Interviewer: The target is a DinB-like domain-containing protein from Bacillales. Its site is mostly helical, with contributions from loops, and the binder is an antibody Fv.

Target: MSHTKIDIRHYLAIYEQLKQAIEGLTEDELRWKEAPEKWSVTEVLSHLADHNLVVSFRIREILSGSTARLPGFSQDAWVSNTKANEGSVAEILRVYQALLSYNSELFGRLSEDDWQKSGVQVNGKTVRLADVVQAFIDHVQLHLAQIDRIKQALAEDK

Starting design: VH: QVQLVQSGAEVKKPGASVKVSCKASGYTFTNDYFHWVRQAPGQGLEWMGRINVKFGVAKYAPRLQDRVTMTRDTSTSTVYMELSSLRSEDTAVYYCARGRYVLLEYWGQGTTVTVSS VL: DVVMTQSPLSLPVTLGQPASISCKSSQSLENSDGDVWLNWFQQRPGQSPRRLIYEVEYRASGVPDRFSGSGSGTDFTLKISRVEAEDVGVYYCMQSTYDPLTFGQGTRLEIK

This is the structural model for those sequences.
Amino acid sequence: MSHTKIDIRHYLAIYEQLKQAIEGLTEDELRWKEAPEKWSVTEVLSHLADHNLVVSFRIREILSGSTARLPGFSQDAWVSNTKANEGSVAEILRVYQALLSYNSELFGRLSEDDWQKSGVQVNGKTVRLADVVQAFIDHVQLHLAQIDRIKQALAEDK
Amino acid sequence: QVQLVQSGAEVKKPGASVKVSCKASGYTFTNDYFHWVRQAPGQGLEWMGRINVKFGVAKYAPRLQDRVTMTRDTSTSTVYMELSSLRSEDTAVYYCARGRYVLLEYWGQGTTVTVSS
Amino acid sequence: DVVMTQSPLSLPVTLGQPASISCKSSQSLENSDGDVWLNWFQQRPGQSPRRLIYEVEYRASGVPDRFSGSGSGTDFTLKISRVEAEDVGVYYCMQSTYDPLTFGQGTRLEIK
């Protein structure tokens, strides 16, 4: 049973949303960039995996009772400096799905009190665990829209 | 193309409630968000809240959270906004907007709600 | 709440000339994930708002390339390279990085 306002069904549905968003794209299309400063689909997916890694850490920091500020990260710096566009989408999606599965098992063990535990973000704002997980779900929706925009730009380029 | 059609104008007395509907057409009513934004006469835009229509999860602006309720009916592709304990300052045009998460991509035509004694 | 402040509030422009609208936020719009969700909307007289720009710089579908957005941190700008008659209306910035979503006060663009 879902505790608080987290919809575990939506959390688990993210992987299928990502697979459907890229269905039919070739390796060249996945790496295509509209301009050097704009992300490819591969780079968006790499960022989503980076984000999942960082949020997975934040979840455990909150549950552990840590008083350290929850980490942020620079998405542009991580994407560029890891050479994300040279990566494998298959590997990215495999890691992404594994993190979702690992975290979903954790969520199944949490009490209502656990969902109310909080941490402090780098900007000083207090967030509850439930809010962090919901924000993760919502953040993916924005990047699904970005993938759609990239696909539209790709189609117009041809 | 996505089209959002809202219910018609309402005239209400202070203390009453109003329920405005927004019907989506042209696309699957799935994992999108619908937002409500109001605009008092001659004023700017105020965000009231959003609802994820597939799962029914809503988030409200803190100023309004005690008076606003957002719901959806997936079978008719319709979302609703209900505002209770109406005051004269609630007189406004109420817009629904649709998009992924916080991208207010498509807007309804607006519903005028007038609160007068 | 993040306060969004637009300037100018009234912007008379000669047809064919450039226009520039400033939007400043009360705090950085870059969240802990590195996202910056700053949007621009146009509301023509008697019409619903229409999305122009999202994520600071990306034009919405159907928006002419004379519209461009830029900025970072707390300072954002909408530019119209050559104002046309159909550009008359009120322009709003909106931040969606933080809840609640908040709009600027609006800038009324008029042809003088």

How should we read the comparisons?

Designer: Every structure and outcome here is computed, and none is measured. Binder residues carry HC or LC for the heavy or light chain, numbered sequentially along each; unprefixed residues are the target's. Each round is compared with the parent sequence, the best design so far.

Interviewer: What happens with LC S96M/Y98E?

Designer: The modelled interface improves greatly, and both replacements are kept. LC Glu98 preserves the tyrosine's hydrogen bond to Asn123 and adds a salt bridge to Lys125. LC Met96 grazes Leu142, where serine had no stable contact. The new charge pair is a plausible contributor, though neither replacement is tested alone.

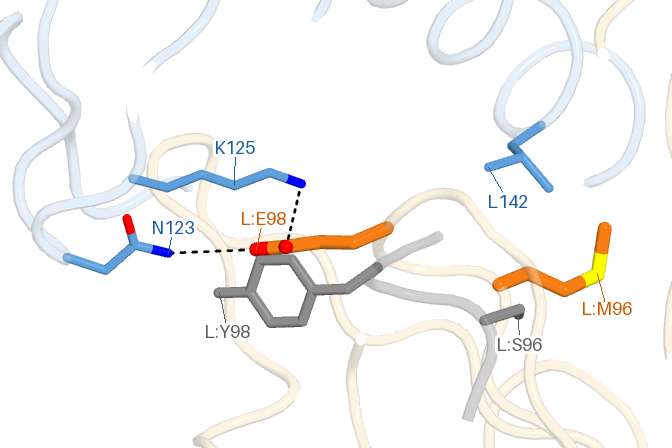
LC S96M/Y98E beside Asn123, Lys125 and Leu142, with old side chains gray, new ones orange and target residues blue. Here and below, any dashes link polar atoms that lie close in one sampled model; the text follows the consensus of the predictions, so the two can differ.

Interviewer: And HC N52D/V57S?

Designer: Predicted affinity is far lower. HC Asp52 hydrogen-bonds to His10, which asparagine only brushed, but HC Ser57 gives up valine's packing against Asp7. The pose shifts and HC Arg50 loses its salt bridge to Asp138, so the wider disruption may outweigh the added bond.

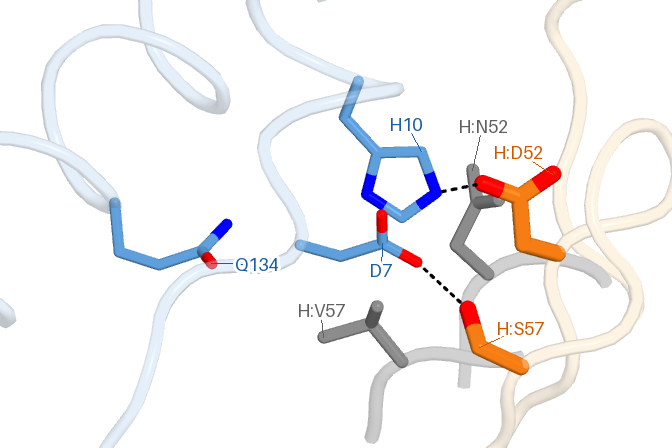
HC N52D/V57S with Asp7, His10 and Gln134.

Interviewer: What about HC N52D with LC N31D?

Designer: This also scores far below the parent sequence. HC Asp52 again bonds to His10, and LC Asp31 gains a faint contact with His139. However, HC Phe55 loses its Asp7 packing and backbone bond to Arg9. Both rounds cast suspicion on an acid at HC 52 without isolating it.

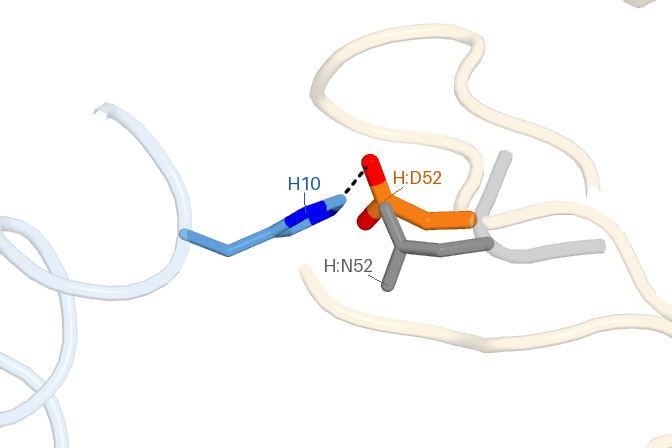
HC N52D beside His10.

Interviewer: How does HC N31S with LC D33H fare?

Designer: The modelled interaction gets much weaker. LC His33 retains the contacts with His51 and Phe73 but lacks aspartate's negative charge, and the Arg58 salt bridge disappears. HC Ser31 loses light contacts with His10, Gln17 and Gln141. Either loss could contribute.

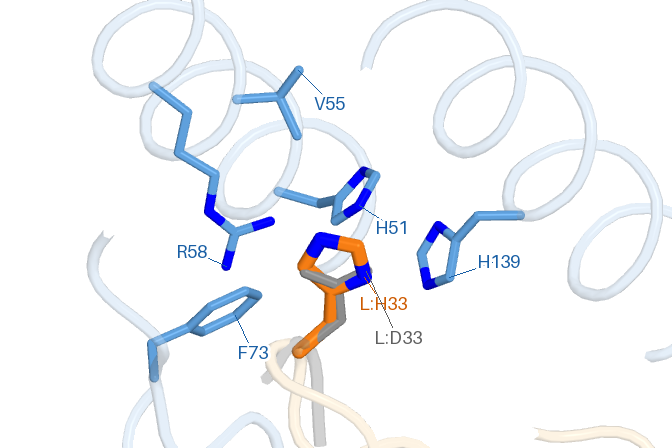
LC D33H among His51, Arg58, Phe73 and His139.

Interviewer: What comes of HC R100K/V102L?

Designer: Predicted affinity is higher, making this the parent sequence. In CDR-H3, HC Lys100 maintains arginine's salt bridge to Asp148. HC Leu102 rests against Gln141 and Leu142 as valine did, and also reaches Asp138. The pair seems to preserve the charge match while covering more of the helix.

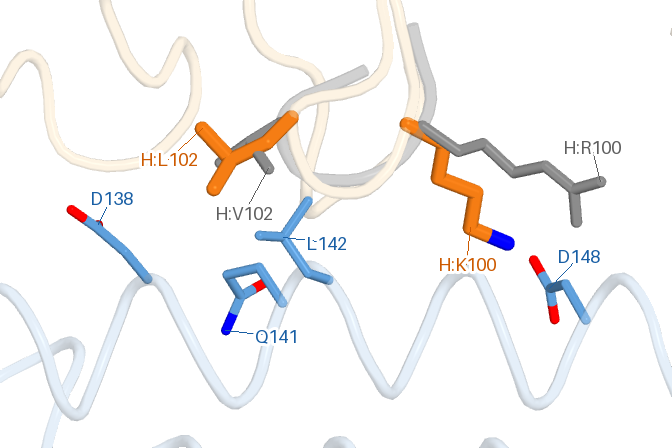
HC R100K/V102L with Asp138, Gln141, Leu142 and Asp148.

Interviewer: And HC F55V/V57T/K59F with LC S32R?

Designer: The modelled interface deteriorates. HC Phe55 lay against Asp7, Arg9 and His10, whereas the smaller valine hardly reaches that patch. HC Thr57 only skims Asp7, and HC Phe59 finds no lasting partner. LC Arg32 loses serine's hydrogen bonds to Arg58 and Phe73, and its charge may be unwelcome near Arg58. These effects cannot be separated.

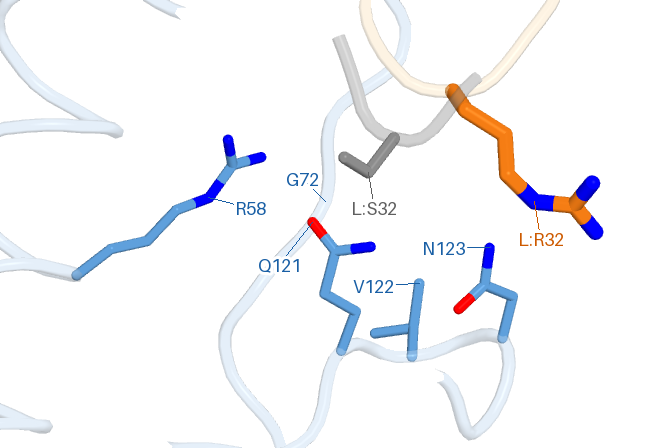
LC S32R near Arg58, Gly72, Gln121 and Asn123.

Interviewer: What does LC S32Y/D35S do?

Designer: It scores about level, so the parent sequence stays. LC Tyr32 drops the backbone bond to Phe73 but hydrogen-bonds to Arg58 and Gln121, and its larger side chain meets Gly72 and Val122. LC Ser35 keeps aspartate's bond to His143 and trades His139 for Gln75. Gains and losses apparently balance.

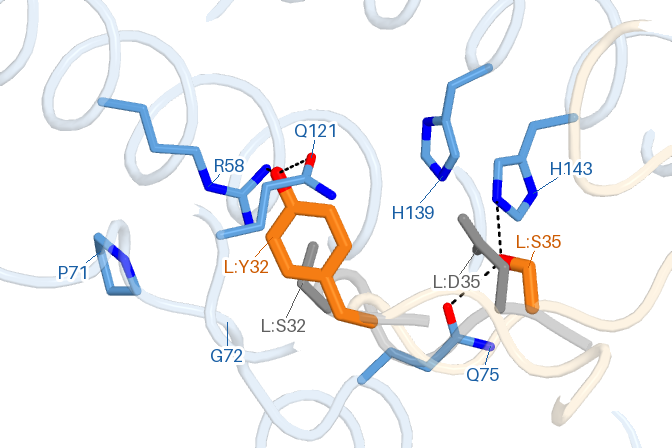
LC S32Y/D35S with Arg58, Gln75, Gln121, His139 and His143.

Interviewer: How about HC V57D/K59R?

Designer: Predicted affinity is essentially unchanged, and neither is kept. HC Asp57 adds a hydrogen bond to His10 but puts negative charge beside Asp7, where valine was neutral, perhaps cancelling the benefit. HC Arg59 leans on Gln134 instead of brushing Asp138.

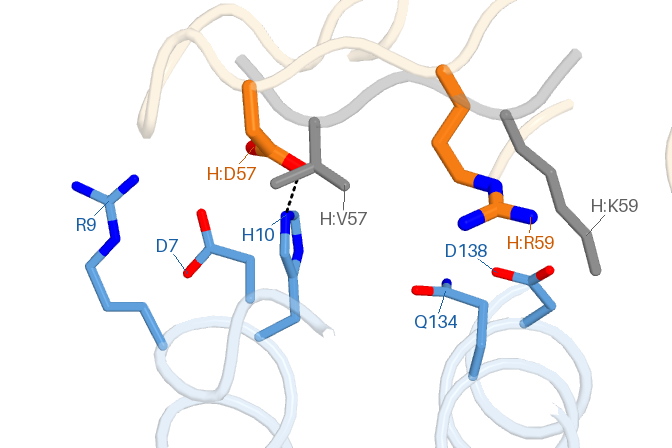
HC V57D/K59R with Asp7, His10, Gln134 and Asp138.

Interviewer: What follows from HC Y101F with LC D99T?

Designer: The modelled interface deteriorates sharply. HC Tyr101 lay against Gln141, Leu144 and Ala145; without its hydroxyl, the ring sits on Gln141 and Leu142, and HC Leu102 loses its hold on both. LC Thr99 removes an acid near Asp138, which should ease repulsion, so the rearranged CDR-H3 is the likelier cause.

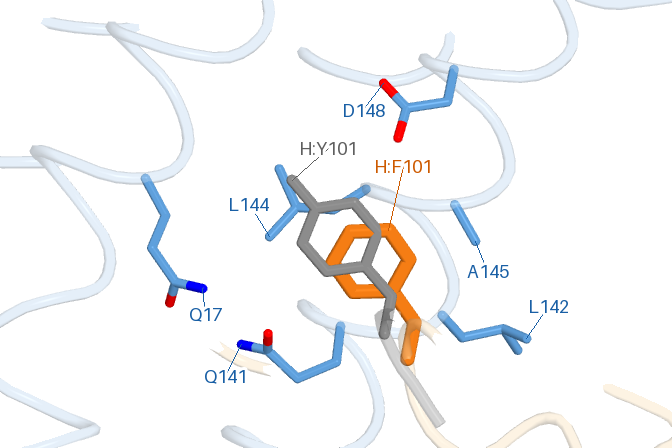
HC Y101F beside Gln141, Leu142, Leu144 and Ala145.

Interviewer: And LC L29S/E30D/N31D/S32D?

Designer: The modelled interaction gets stronger, and all four enter the parent sequence. LC Asp31 now packs against Asn123, and nearby LC Asp35 gains a bond to Gln75. Yet LC Asp32 loses serine's bonds to Arg58 and Phe73, while LC 29 and 30 have no stable contacts before or after. A more acidic CDR-L1 may suit the surroundings of Arg58, but the contacts explain little of the gain.

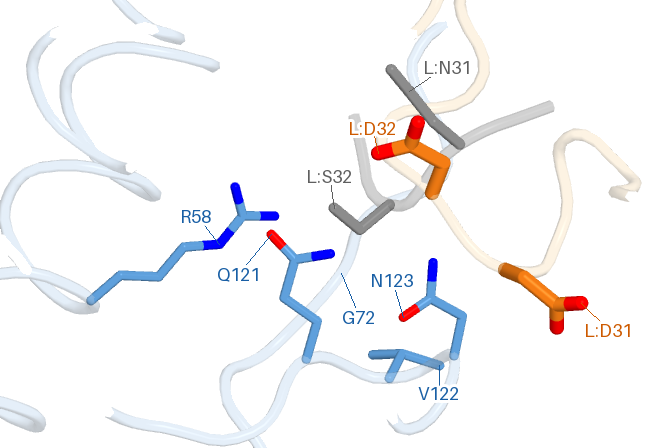
LC N31D/S32D near Arg58, Gln121, Val122 and Asn123.

Interviewer: Where does HC F55S/A58Y land?

Designer: It scores below the parent sequence. HC Phe55 spanned Asp7, Arg9, His10 and Ala13, while serine merely grazes Asp7. HC Tyr58, like alanine, has no steady partner. A new salt bridge from LC Asp32 to Arg58 does not rescue the design. As with valine, losing the broad ring at HC 55 probably costs packing.

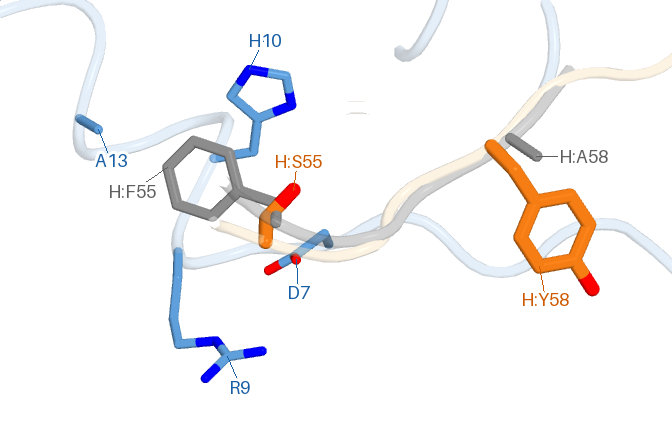
HC F55S/A58Y with Asp7, Arg9, His10 and Ala13.

Interviewer: What about LC D31E/G34S/W37F/V56A?

Designer: Predicted affinity holds about steady, and the parent sequence stands. LC Phe37 keeps tryptophan's packing against Leu142 and His143 and adds His139. LC Glu31 moves from Asn123 to Phe73, LC Ser34 loses glycine's backbone bond to Gln75, and LC 56 stays out of contact. LC Asp33 also loses its bonds to His51 and Arg58, which new packing may offset.

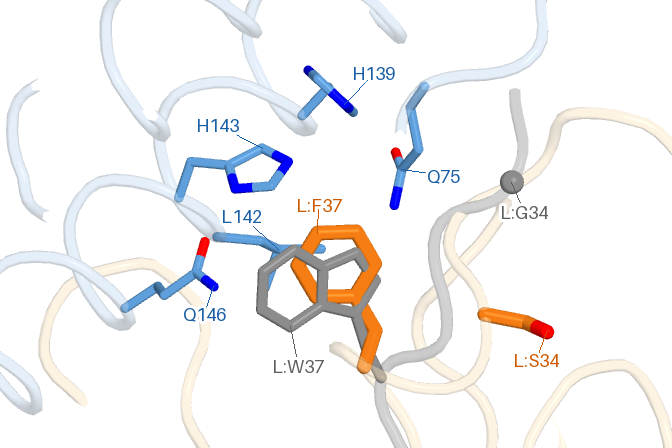
LC G34S/W37F with Gln75, His139, Leu142 and His143.

Interviewer: And HC Y101F with LC W37Q?

Designer: Predicted affinity is much lower. HC Phe101 again leaves Leu144 and Ala145, this time settling on Asp138 and Gln141. LC Gln37 retains Leu142 but loses the ring's contact with His143. The repeated shift suggests that tyrosine's hydroxyl helps position HC 101, although the light-chain replacement may also hurt.

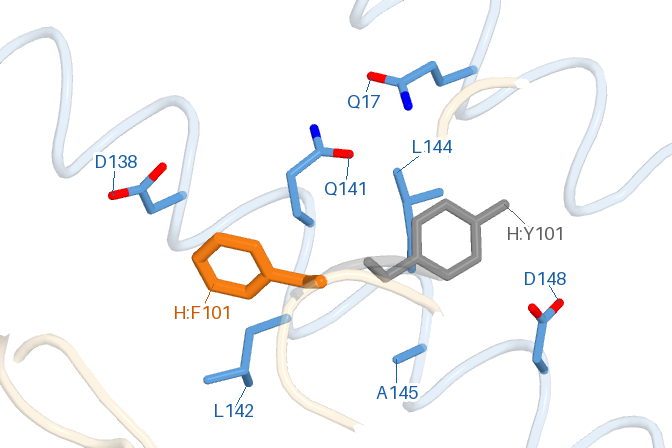
HC Y101F among Asp138, Gln141, Leu144 and Ala145.

Interviewer: How does HC K59Y with LC D30V/E55D/E57D turn out?

Designer: The modelled interaction gets weaker. LC Asp55 loses glutamate's Arg149 salt bridge and Gln146 packing, probably because it is too short. LC Asp57 still pairs with Lys38, though LC Tyr58 loses its bond there. HC Tyr59 gains a hydrogen bond to Gln134 and LC Val30 brushes Gln121 and Asn123, apparently too little to compensate.

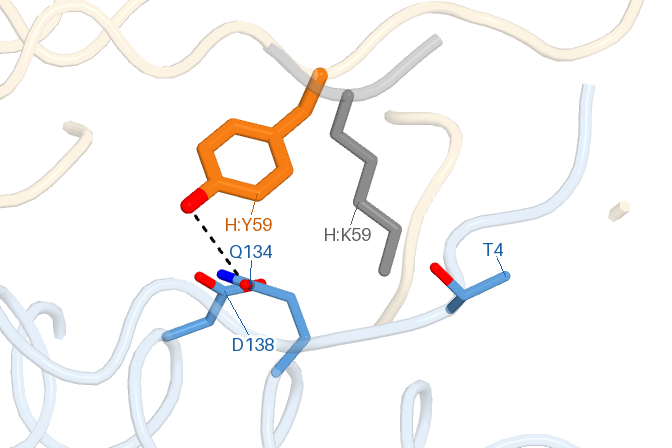
HC K59Y near Thr4, Gln134 and Asp138.

Interviewer: What happens with LC D99T/L101Y?

Designer: It scores much the same and is not carried forward. LC Thr99 removes the like charge beside Asp138, and LC Tyr101 just reaches that residue, where leucine had no stable contact. The repulsion may therefore be minor. This also points toward HC Y101F in the earlier round containing LC D99T.

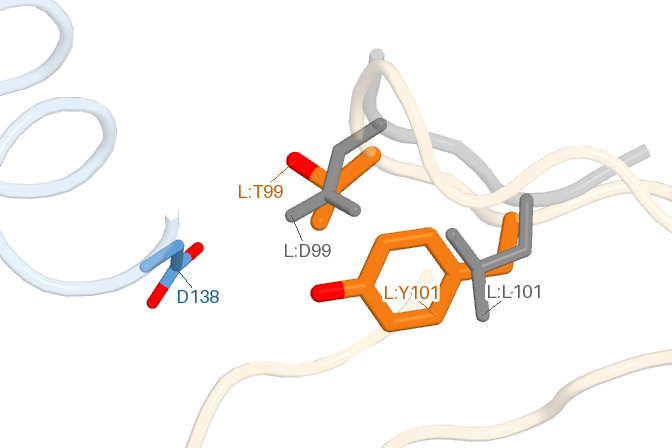
LC D99T/L101Y beside Asp138.

Interviewer: Which design is best overall?

Designer: The one carrying HC R100K/V102L and LC L29S/E30D/N31D/S32D/S96M/Y98E. It scores far above the start, with a confidently predicted interface.

Its sequence: VH: QVQLVQSGAEVKKPGASVKVSCKASGYTFTNDYFHWVRQAPGQGLEWMGRINVKFGVAKYAPRLQDRVTMTRDTSTSTVYMELSSLRSEDTAVYYCARGKYLLLEYWGQGTTVTVSS VL: DVVMTQSPLSLPVTLGQPASISCKSSQSSDDDDGDVWLNWFQQRPGQSPRRLIYEVEYRASGVPDRFSGSGSGTDFTLKISRVEAEDVGVYYCMQMTEDPLTFGQGTRLEIK

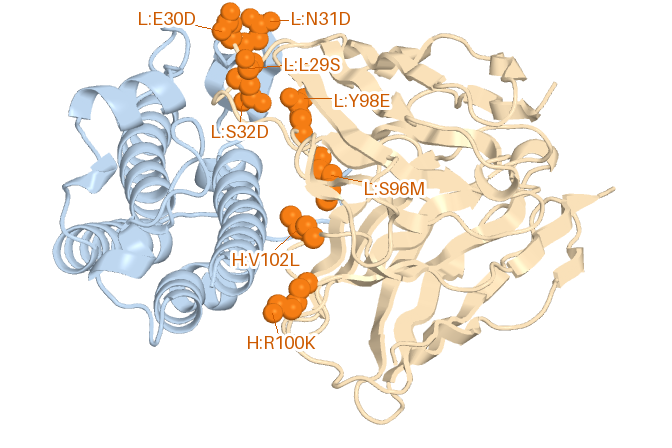
The final complex, with the target pale blue, the binder pale orange and side chains that differ from the start as orange spheres.

Interviewer: So what does this target want from a binder?

Designer: The predictions favor a packed centre flanked by complementary charges, with the caution that replacements always came in groups. At the centre, they favor tyrosine at HC 101, leucine at HC 102 and an aromatic ring at LC 37, covering the helix from Asp138 to Ala145. A broad ring at HC 55 suits the patch around Arg9 and His10.

Around these, they favor acids at LC 98 for Lys125, LC 33 for Arg58 and LC 57 for Lys38, with glutamate's reach at LC 55 for Arg149 and a generally acidic CDR-L1. Positive side chains at HC 50 and HC 100 complement Asp138 and Asp148.

They disfavor designs that shrink HC Phe55, remove the hydroxyl of HC Tyr101, shorten LC Glu55 or put aspartate at HC 52, even when a new polar contact appears along the way.